The binder covers a patch on the phage tail tube protein of Enterobacterales where an exposed strand edge runs beside a short helix and several loops. In the starting design, a 73-residue minibinder, strand 2 pairs with that edge, helix 2 lies against the target's helix, and the loops on either side of strand 2 extend the contact. All structures and outcomes here are computed rather than measured, with effects on binding inferred from how the modelled interfaces rate.

Target sequence: MAGSNLQYQGKAFVRVNGQEYPTLDGATFTIGGQQRSPVIGYKVYGFKETPLQATVQATFPNHATLSLADINGMVDVTIIFETDIGSRFLLSRAWNTGQSTLSGGGDISTTFEATEAQAL

Starting binder: QNPPSPRRYGIPREVLAELAEDRRELGLPPIGLLPITVDHEPTPEEEEQIEAAQEAQLAAIRAEIARARRALQ

The predicted pose of the binder on its target:
């Protein structure tokens, strides 16, 4: 069993074009690291470590003035993640993975990644 | 009566593979692109939103690739 990344719950603040858009509470943040994966060919030779990116899963409310296109097109944005206990992390040059869910209520759940996160 | 499975709207895998290869050659971080999911039958207006979102995502990724190529020249 490979080791797991730390996951935090809290709230994200996404900064883009001089504006800051808070997400709903209940966002999750996973700090990145190394994850082992098998080396696959016609034989498995062991494990290869793969860098894991920092990840934020969050939901924008239905009146946040962001369209699905706005969100899915975010490729160089800054995210501040504030945990439920008040810790803060910075994700610089984060991007949207395109993994967005459009709910019947108009909320948009989505995922961002960055190469690393920095504790503030 | 069970609710229908969520609908998924994705960029074709061949396109994703080309973009991933370009990013790797340019030293850009790998990205896992996944489809947009809709948990209801979309209206025609929502279908337009989904199409626009796919176009915006693709355009944004291609713009990043183009910037990275220019930086190497």
């Amino acid at each position: 069993m490979a080791g797991s990344n730390l996951q935090y719950q809290g709230k994200a603040f996404v900064r883009v074009n001089g504006q800051e858009y808070p997400t709903l509470d209940g966002a999750t943040f996973t700090i990145g690291g190394q994850q082992r994966s098998p080396v696959i060919g016609y034989k498995v030779y062991g494990f290869k470590e793969t860098p894991l990116q920092a990840t934020v899963q969050a939901t924008f409310p239905n009146h946040a003035t962001l369209s699905l296109a706005d969100i899915n097109g975010m490729v160089d944005v800054t995210i501040i993640f504030e945990t439920d206990i008040g810790s803060r992390f910075l994700l610089s040059r984060a991007w949207n993975t395109g993994q967005s869910t459009l709910s019947g209520g108009g909320d948009i759940s989505t995922t961002f990644e960055a190469t690393e996160a920095q504790a503030l | 009566q069970n609710p229908p499975s969520p609908r998924r709207y994705g960029i074709p895998r061949e396109v994703l593979a080309e973009l991933a290869e370009d990013r790797r050659e340019l030293g850009l971080p790998p990205i896992g692109l996944l489809p947009i999911t809709v948990d209801h039958e979309p209206t025609p207006e929502e279908e337009e939103q989904i199409e626009a979102a796919q176009e915006a995502q693709l355009a944004a990724i291609r713009a990043e690739i183009a910037r990275a190529r220019r930086a190497l020249q």

Each variant is built on and compared with the parent, meaning the best design so far. Substitutions are always in the binder, and target residues are labelled as such.

T37W/Q49W puts tryptophan in both strand 2 and helix 2. T37 makes backbone hydrogen bonds with target S100 and L102 and rests on target T101, while Q49 only grazes target L68. Predicted affinity shows a steep decline from the parent. No reliable bound pose emerges. A bulky indole may disturb the strand pairing, but the effects of the two substitutions cannot be separated.

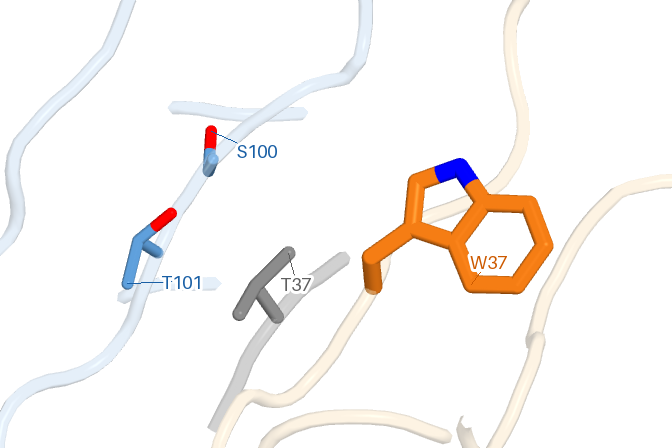
T37W beside target S100 and T101, with the old side chain in gray, the new one in orange and target residues in blue. Dashes in these pictures mark polar contacts in a single prediction; the text counts only contacts that most of the models share.

L34I/D39N alters the loops flanking strand 2. L34 leans on target Q99, and D39 pairs with the backbone of target L102, touches target S103 and hydrogen-bonds to the backbone of target G104. Should these substitutions be made, recognition of the target is expected to deteriorate sharply. The binder cannot be placed with confidence. Both changes look conservative, yet moving a branch point or removing a charge could reshape a loop.

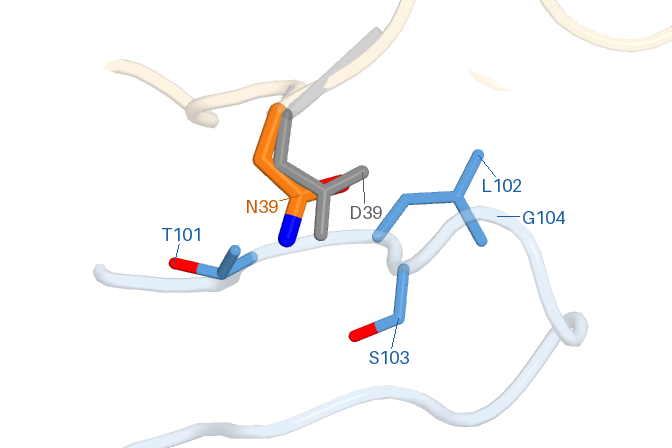
D39N with target T101, L102, S103 and G104.

H40N/Q57T shortens two polar side chains. Loop residue H40 contacts target L102 and G104, bonding to the latter's backbone. Q57, in helix 2, lies against target N72 and bonds to the backbone of target T97. The prediction flags a large affinity loss. The docking becomes uncertain, perhaps because one or both shorter residues fail to reach the target backbone.

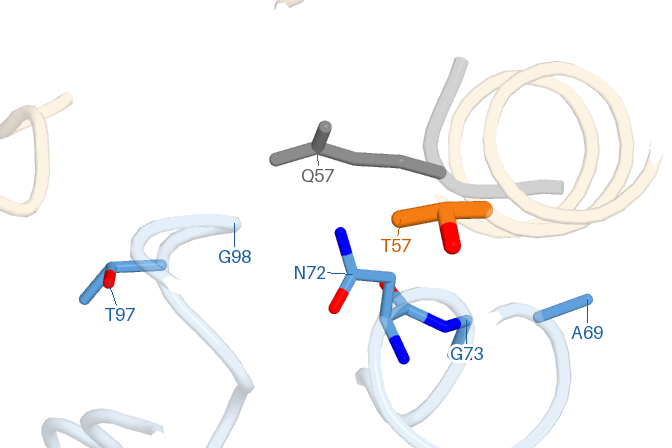
Q57T laid onto the parent's pose, near target A69, N72, G73, T97 and G98.

I50V trims one carbon from a helix 2 residue that just brushes target L68. Assuming the binder acquires I50V, the complex is predicted to be more stable, and this variant becomes the parent. V50 still only brushes target L68. Elsewhere, D39 gains contact with target T101, while L33, I36 and H40 lose their packing against target T97, L68 and L102, respectively. These shifts do not readily explain the gain.

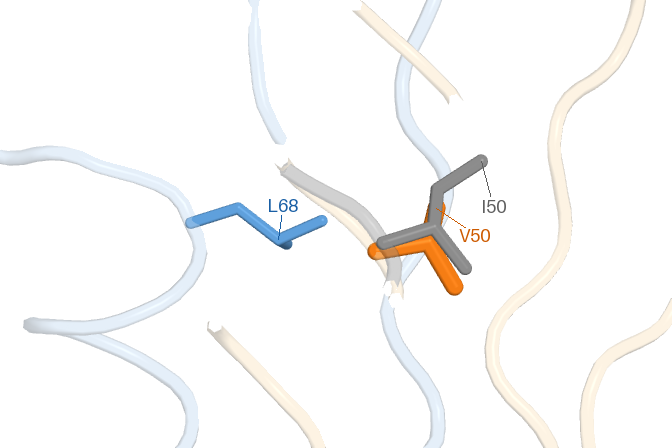
I50V next to target L68.

P30V/I61L changes a loop proline that now skims target Q53 and W95, and a helix 2 isoleucine at the edge of target V75. What the pair does is boost predicted binding, so both substitutions are carried forward. V30 stays only loosely in touch with target Q53, whereas L61 settles against target V75. That hydrophobic contact is a plausible cause, though neither substitution is tested alone.

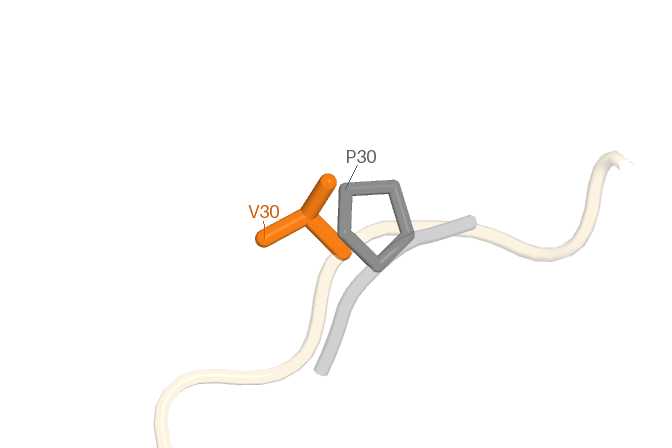
P30V, with no target residue close enough to be drawn.

L34H replaces a loop leucine that, in this parent, pairs with the backbone of target T97 and rests on target Q99. Predicted affinity shows no real departure from the parent, which is kept. H34 preserves both interactions. L33 gains contact with target T97, and Q57 loses a hydrogen bond to the backbone of target N72. Backbone pairing and packing against a polar neighbour apparently do not require leucine.

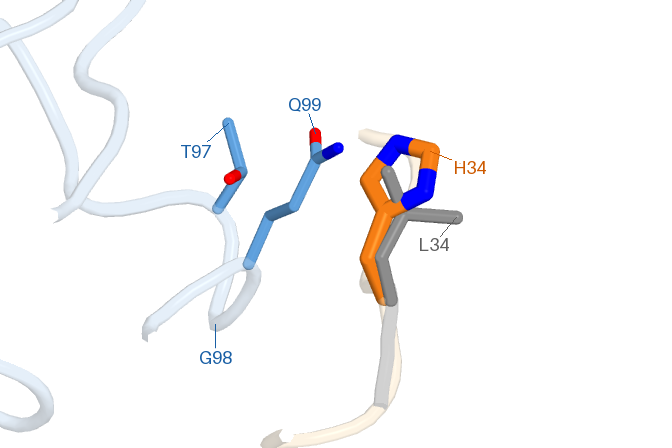
L34H alongside target T97, G98 and Q99.

I36G/E46L removes a strand 2 side chain lying loosely among target L68, N72, G98 and S100, and replaces the helix 2 glutamate that contacts target L102. Should both be made, modelled recognition will deteriorate badly. No dependable complex is found. Glycine may make the strand too flexible to pair, and losing the glutamate may also matter.

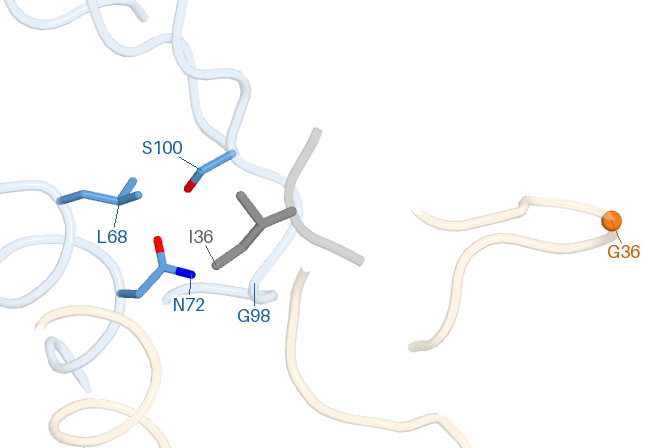
I36G laid onto the parent's pose, among target L68, N72, G98 and S100.

V38F enlarges a strand 2 residue in marginal contact with target L102. It is flagged for a large loss of predicted affinity. F38 does pack against target L102, but D39 loses its backbone pairing with that residue, and T37 and D39 stop packing against target T101. New hydrogen bonds from T37 to target T101 and from H40 to the backbone of target L102 do not compensate, nor does L33 meeting target T97. The ring seems to gain its contact by prying at the end of the paired strands.

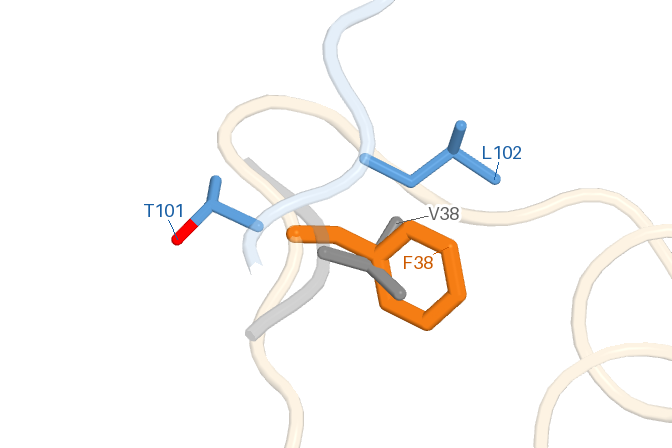
V38F beside target T101 and L102.

I31L swaps isomers at the loop position that sits against target W95. Assuming the binder takes on I31L, the modelled complex will be far less stable. L31 still touches target W95, and the only contact lost is between P29 and target T115. The β-branched isoleucine may hold the loop in shape, but the contacts hardly account for so large a drop.

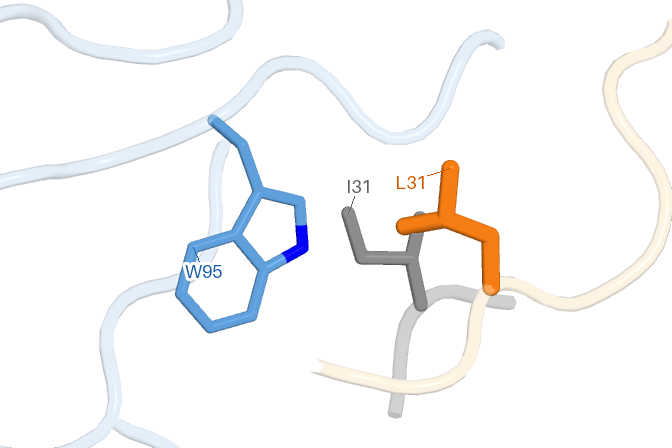
I31L against target W95.

L33Y/E46N changes a loop leucine that grazes target N96 and T97, together with the helix 2 glutamate resting on target L102. What this does is greatly reduce predicted binding. The model settles on no trustworthy pose. Both variants that replace E46 fare badly, which would fit a need for its length or charge, but each carries a second substitution that could be responsible.

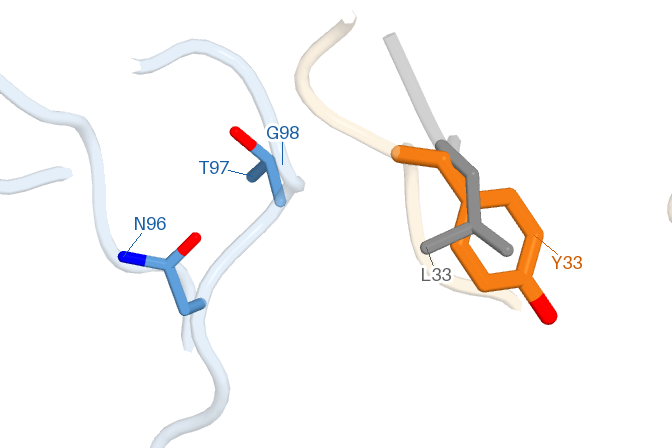
L33Y laid onto the parent's pose, near target N96, T97 and G98.

A53Y puts an aromatic ring where a helix 2 methyl group nestles among target L68, A69 and N72. Computed affinity shows a severe decline from the parent. The bound arrangement is no longer well defined. The two helices probably approach too closely here to leave room for tyrosine.

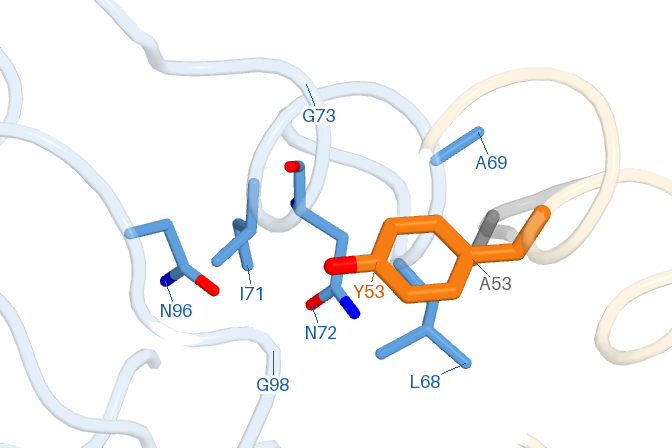
A53Y laid onto the parent's pose, with nearby target residues including L68, A69, I71, N72 and G73.

T37Y/H40T revisits the strand 2 threonine, which pairs with target S100 and L102 and touches target T101. Loop residue H40 now contacts target S103 and G104 and bonds to the latter's backbone. Should this pair be introduced, recognition is predicted to deteriorate greatly. No convincing pose results. As with T37W, a large aromatic may suit the strand poorly, although the loss of H40 is an equally available explanation.

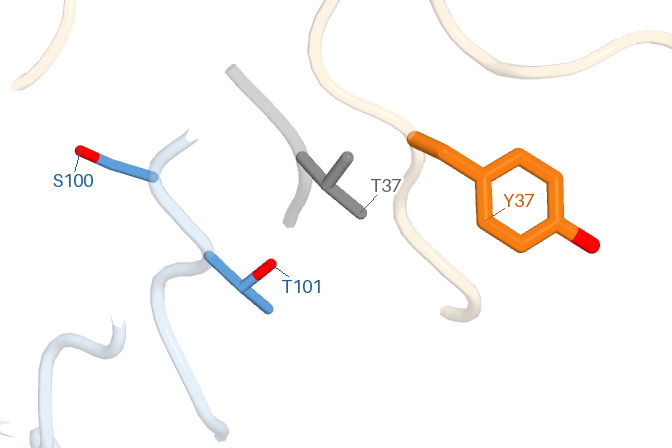
T37Y laid onto the parent's pose, beside target S100 and T101.

V30T/G32R changes two loop residues with only glancing contacts, V30 to target Q53 and G32 to target T97. The prediction flags an affinity gain, and the variant becomes the parent. T30 makes a backbone hydrogen bond to target Q53, and R32 forms a salt bridge with target E113. Arginine's long, positive side chain can reach a carboxylate that glycine cannot, which likely helps. The starting proline also bonded to target Q53, so that contact is not unique to threonine, and the credit cannot be divided between the two substitutions.

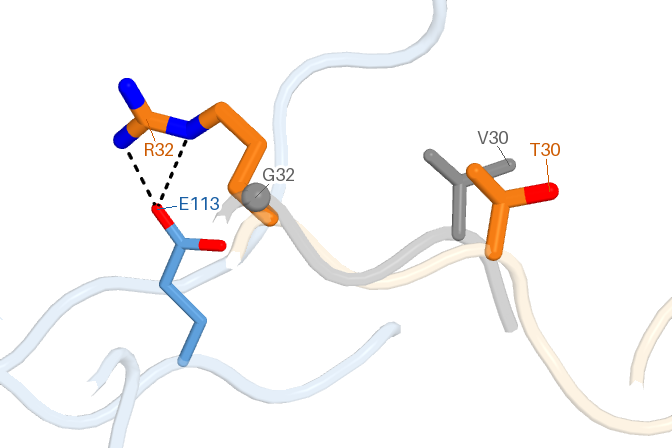
V30T and G32R with target E113.

T37L changes the strand 2 threonine alone, still paired with target S100 and L102 and lying against target T101. Assuming the binder acquires T37L, the complex is expected to be much less stable. L37 keeps those contacts, and I36 gains a backbone bond with target G98. However, D39 loses its hold on target S103 and G104, and T30 its bond to target Q53. Together with the tryptophan and tyrosine variants, this suggests that a small, β-branched residue best keeps the strand and its flanking loops aligned.

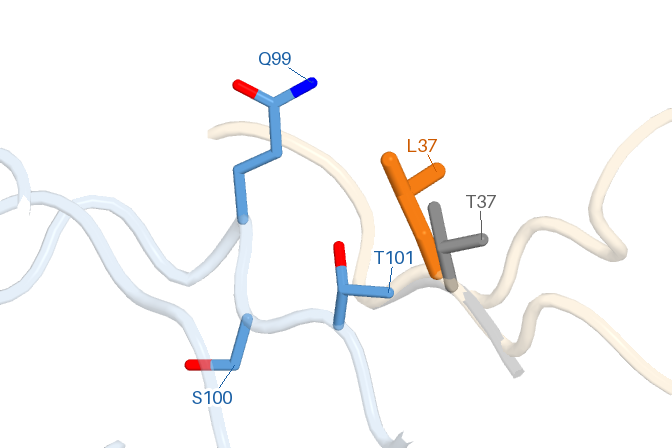
T37L with target Q99, S100 and T101.

A60Y enlarges the helix 2 alanine that sits against target G73 and V75. Its effect is to cut modelled binding sharply. Y60 retains only target V75, while I36 and Q57 lose their packing against target N72, and L61 comes away from target V75. The ring probably wedges the helix off a surface that alanine can approach closely.

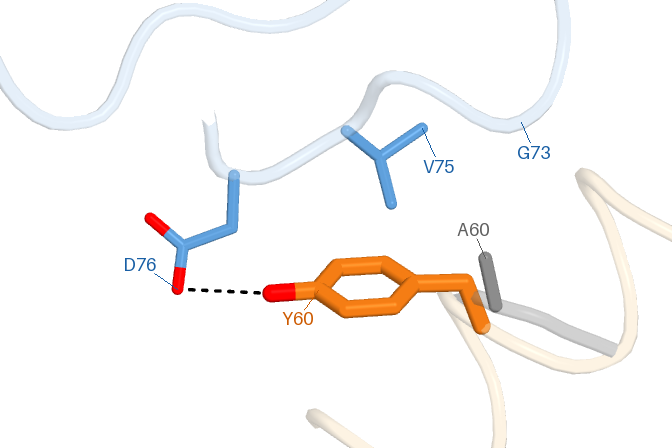
A60Y near target G73, V75 and D76.

I36M replaces the strand 2 isoleucine, which in this parent rests against target N72. Predicted affinity shows a decline from the parent. Yet M36 touches target L68, N72 and S100 and pairs with the backbone of target G98, and L33 gains contact with target T97. The added contacts do not explain the result. Methionine's flexibility and weaker preference for strands may outweigh them.

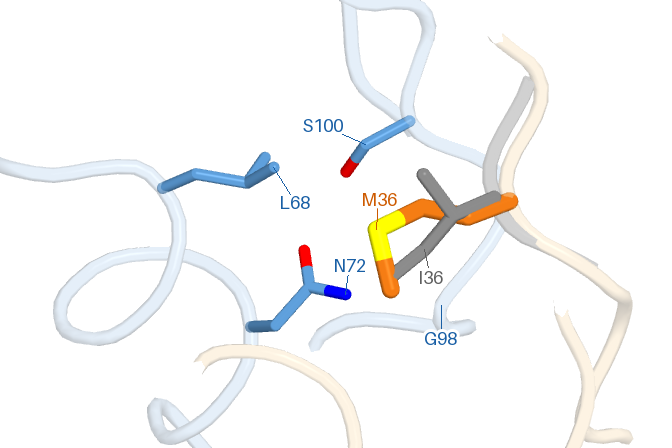
I36M among target L68, N72, G98 and S100.

I36E/D39M changes the same isoleucine against target N72, plus the loop aspartate that touches target T101 and S103 and bonds to the backbones of target L102 and G104. Should both be made, computed recognition will deteriorate severely. The binder has no reliable placement. A partly buried charge at position 36 could be costly, as could losing the aspartate's hydrogen-bonding side chain.

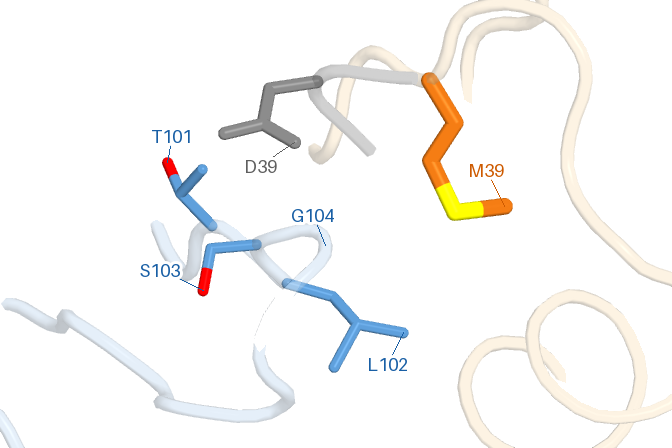
D39M laid onto the parent's pose, beside target T101, L102, S103 and G104.

P35S/Q57N replaces a loop proline that skims target G98, Q99 and S100, and the helix 2 glutamine that contacts target N72 and now bonds to the backbone of target N96. The pair is flagged for a large predicted affinity loss. Its docking is too uncertain to interpret. Serine may loosen the approach to strand 2, and asparagine, like threonine earlier, may be too short at position 57.

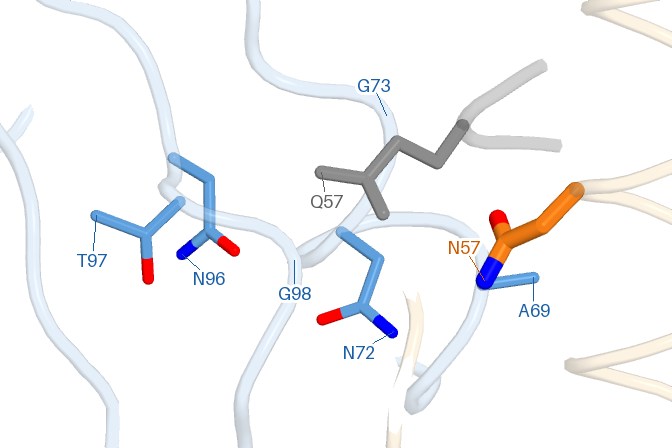
Q57N with target A69, N72, G73, N96, T97 and G98.

The best design overall is the V30T/G32R variant. It differs from the start by P30T/G32R/I50V/I61L, has a confidently modelled interface, and is predicted to bind far better than the starting design.

Final binder: QNPPSPRRYGIPREVLAELAEDRRELGLPTIRLLPITVDHEPTPEEEEQVEAAQEAQLAALRAEIARARRALQ

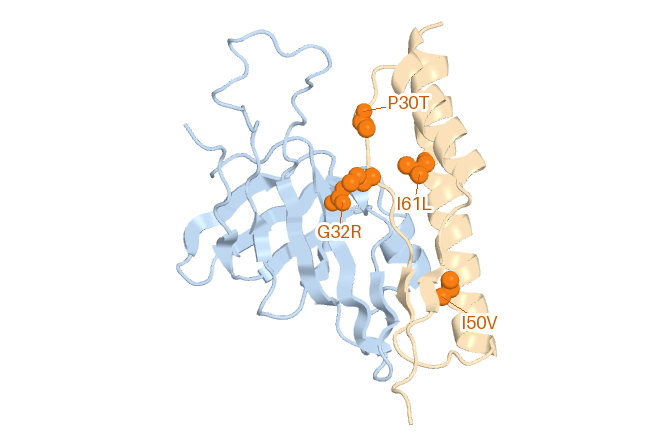
The whole final complex, with the target in pale blue, the binder in pale orange and the side chains that differ from the start as orange spheres.

Against this target, the predictions favor a binder that preserves backbone pairing: L34 with target T97, T37 with target S100 and L102, and D39 with target L102. Strand 2 does best with the β-branched residues I36, T37 and V38, while position 34 accepts histidine about as well as leucine. D39, H40 and Q57 hydrogen-bond to the target backbone, and E46 lies against target L102. These polar residues appear worth keeping, although the evidence comes only from double substitutions.

On helix 2, the predictions favor alanine at positions 53 and 60, where the target's helix is close, valine at 50, and leucine at 61 beside target V75. In the loop before strand 2, they favor isoleucine at 31 against target W95, and threonine at 30 together with an arginine at 32 that reaches target E113. They argue against aromatic bulk in the paired strand or at the close helix contacts, and against accepting a larger side chain merely because it touches more of the target.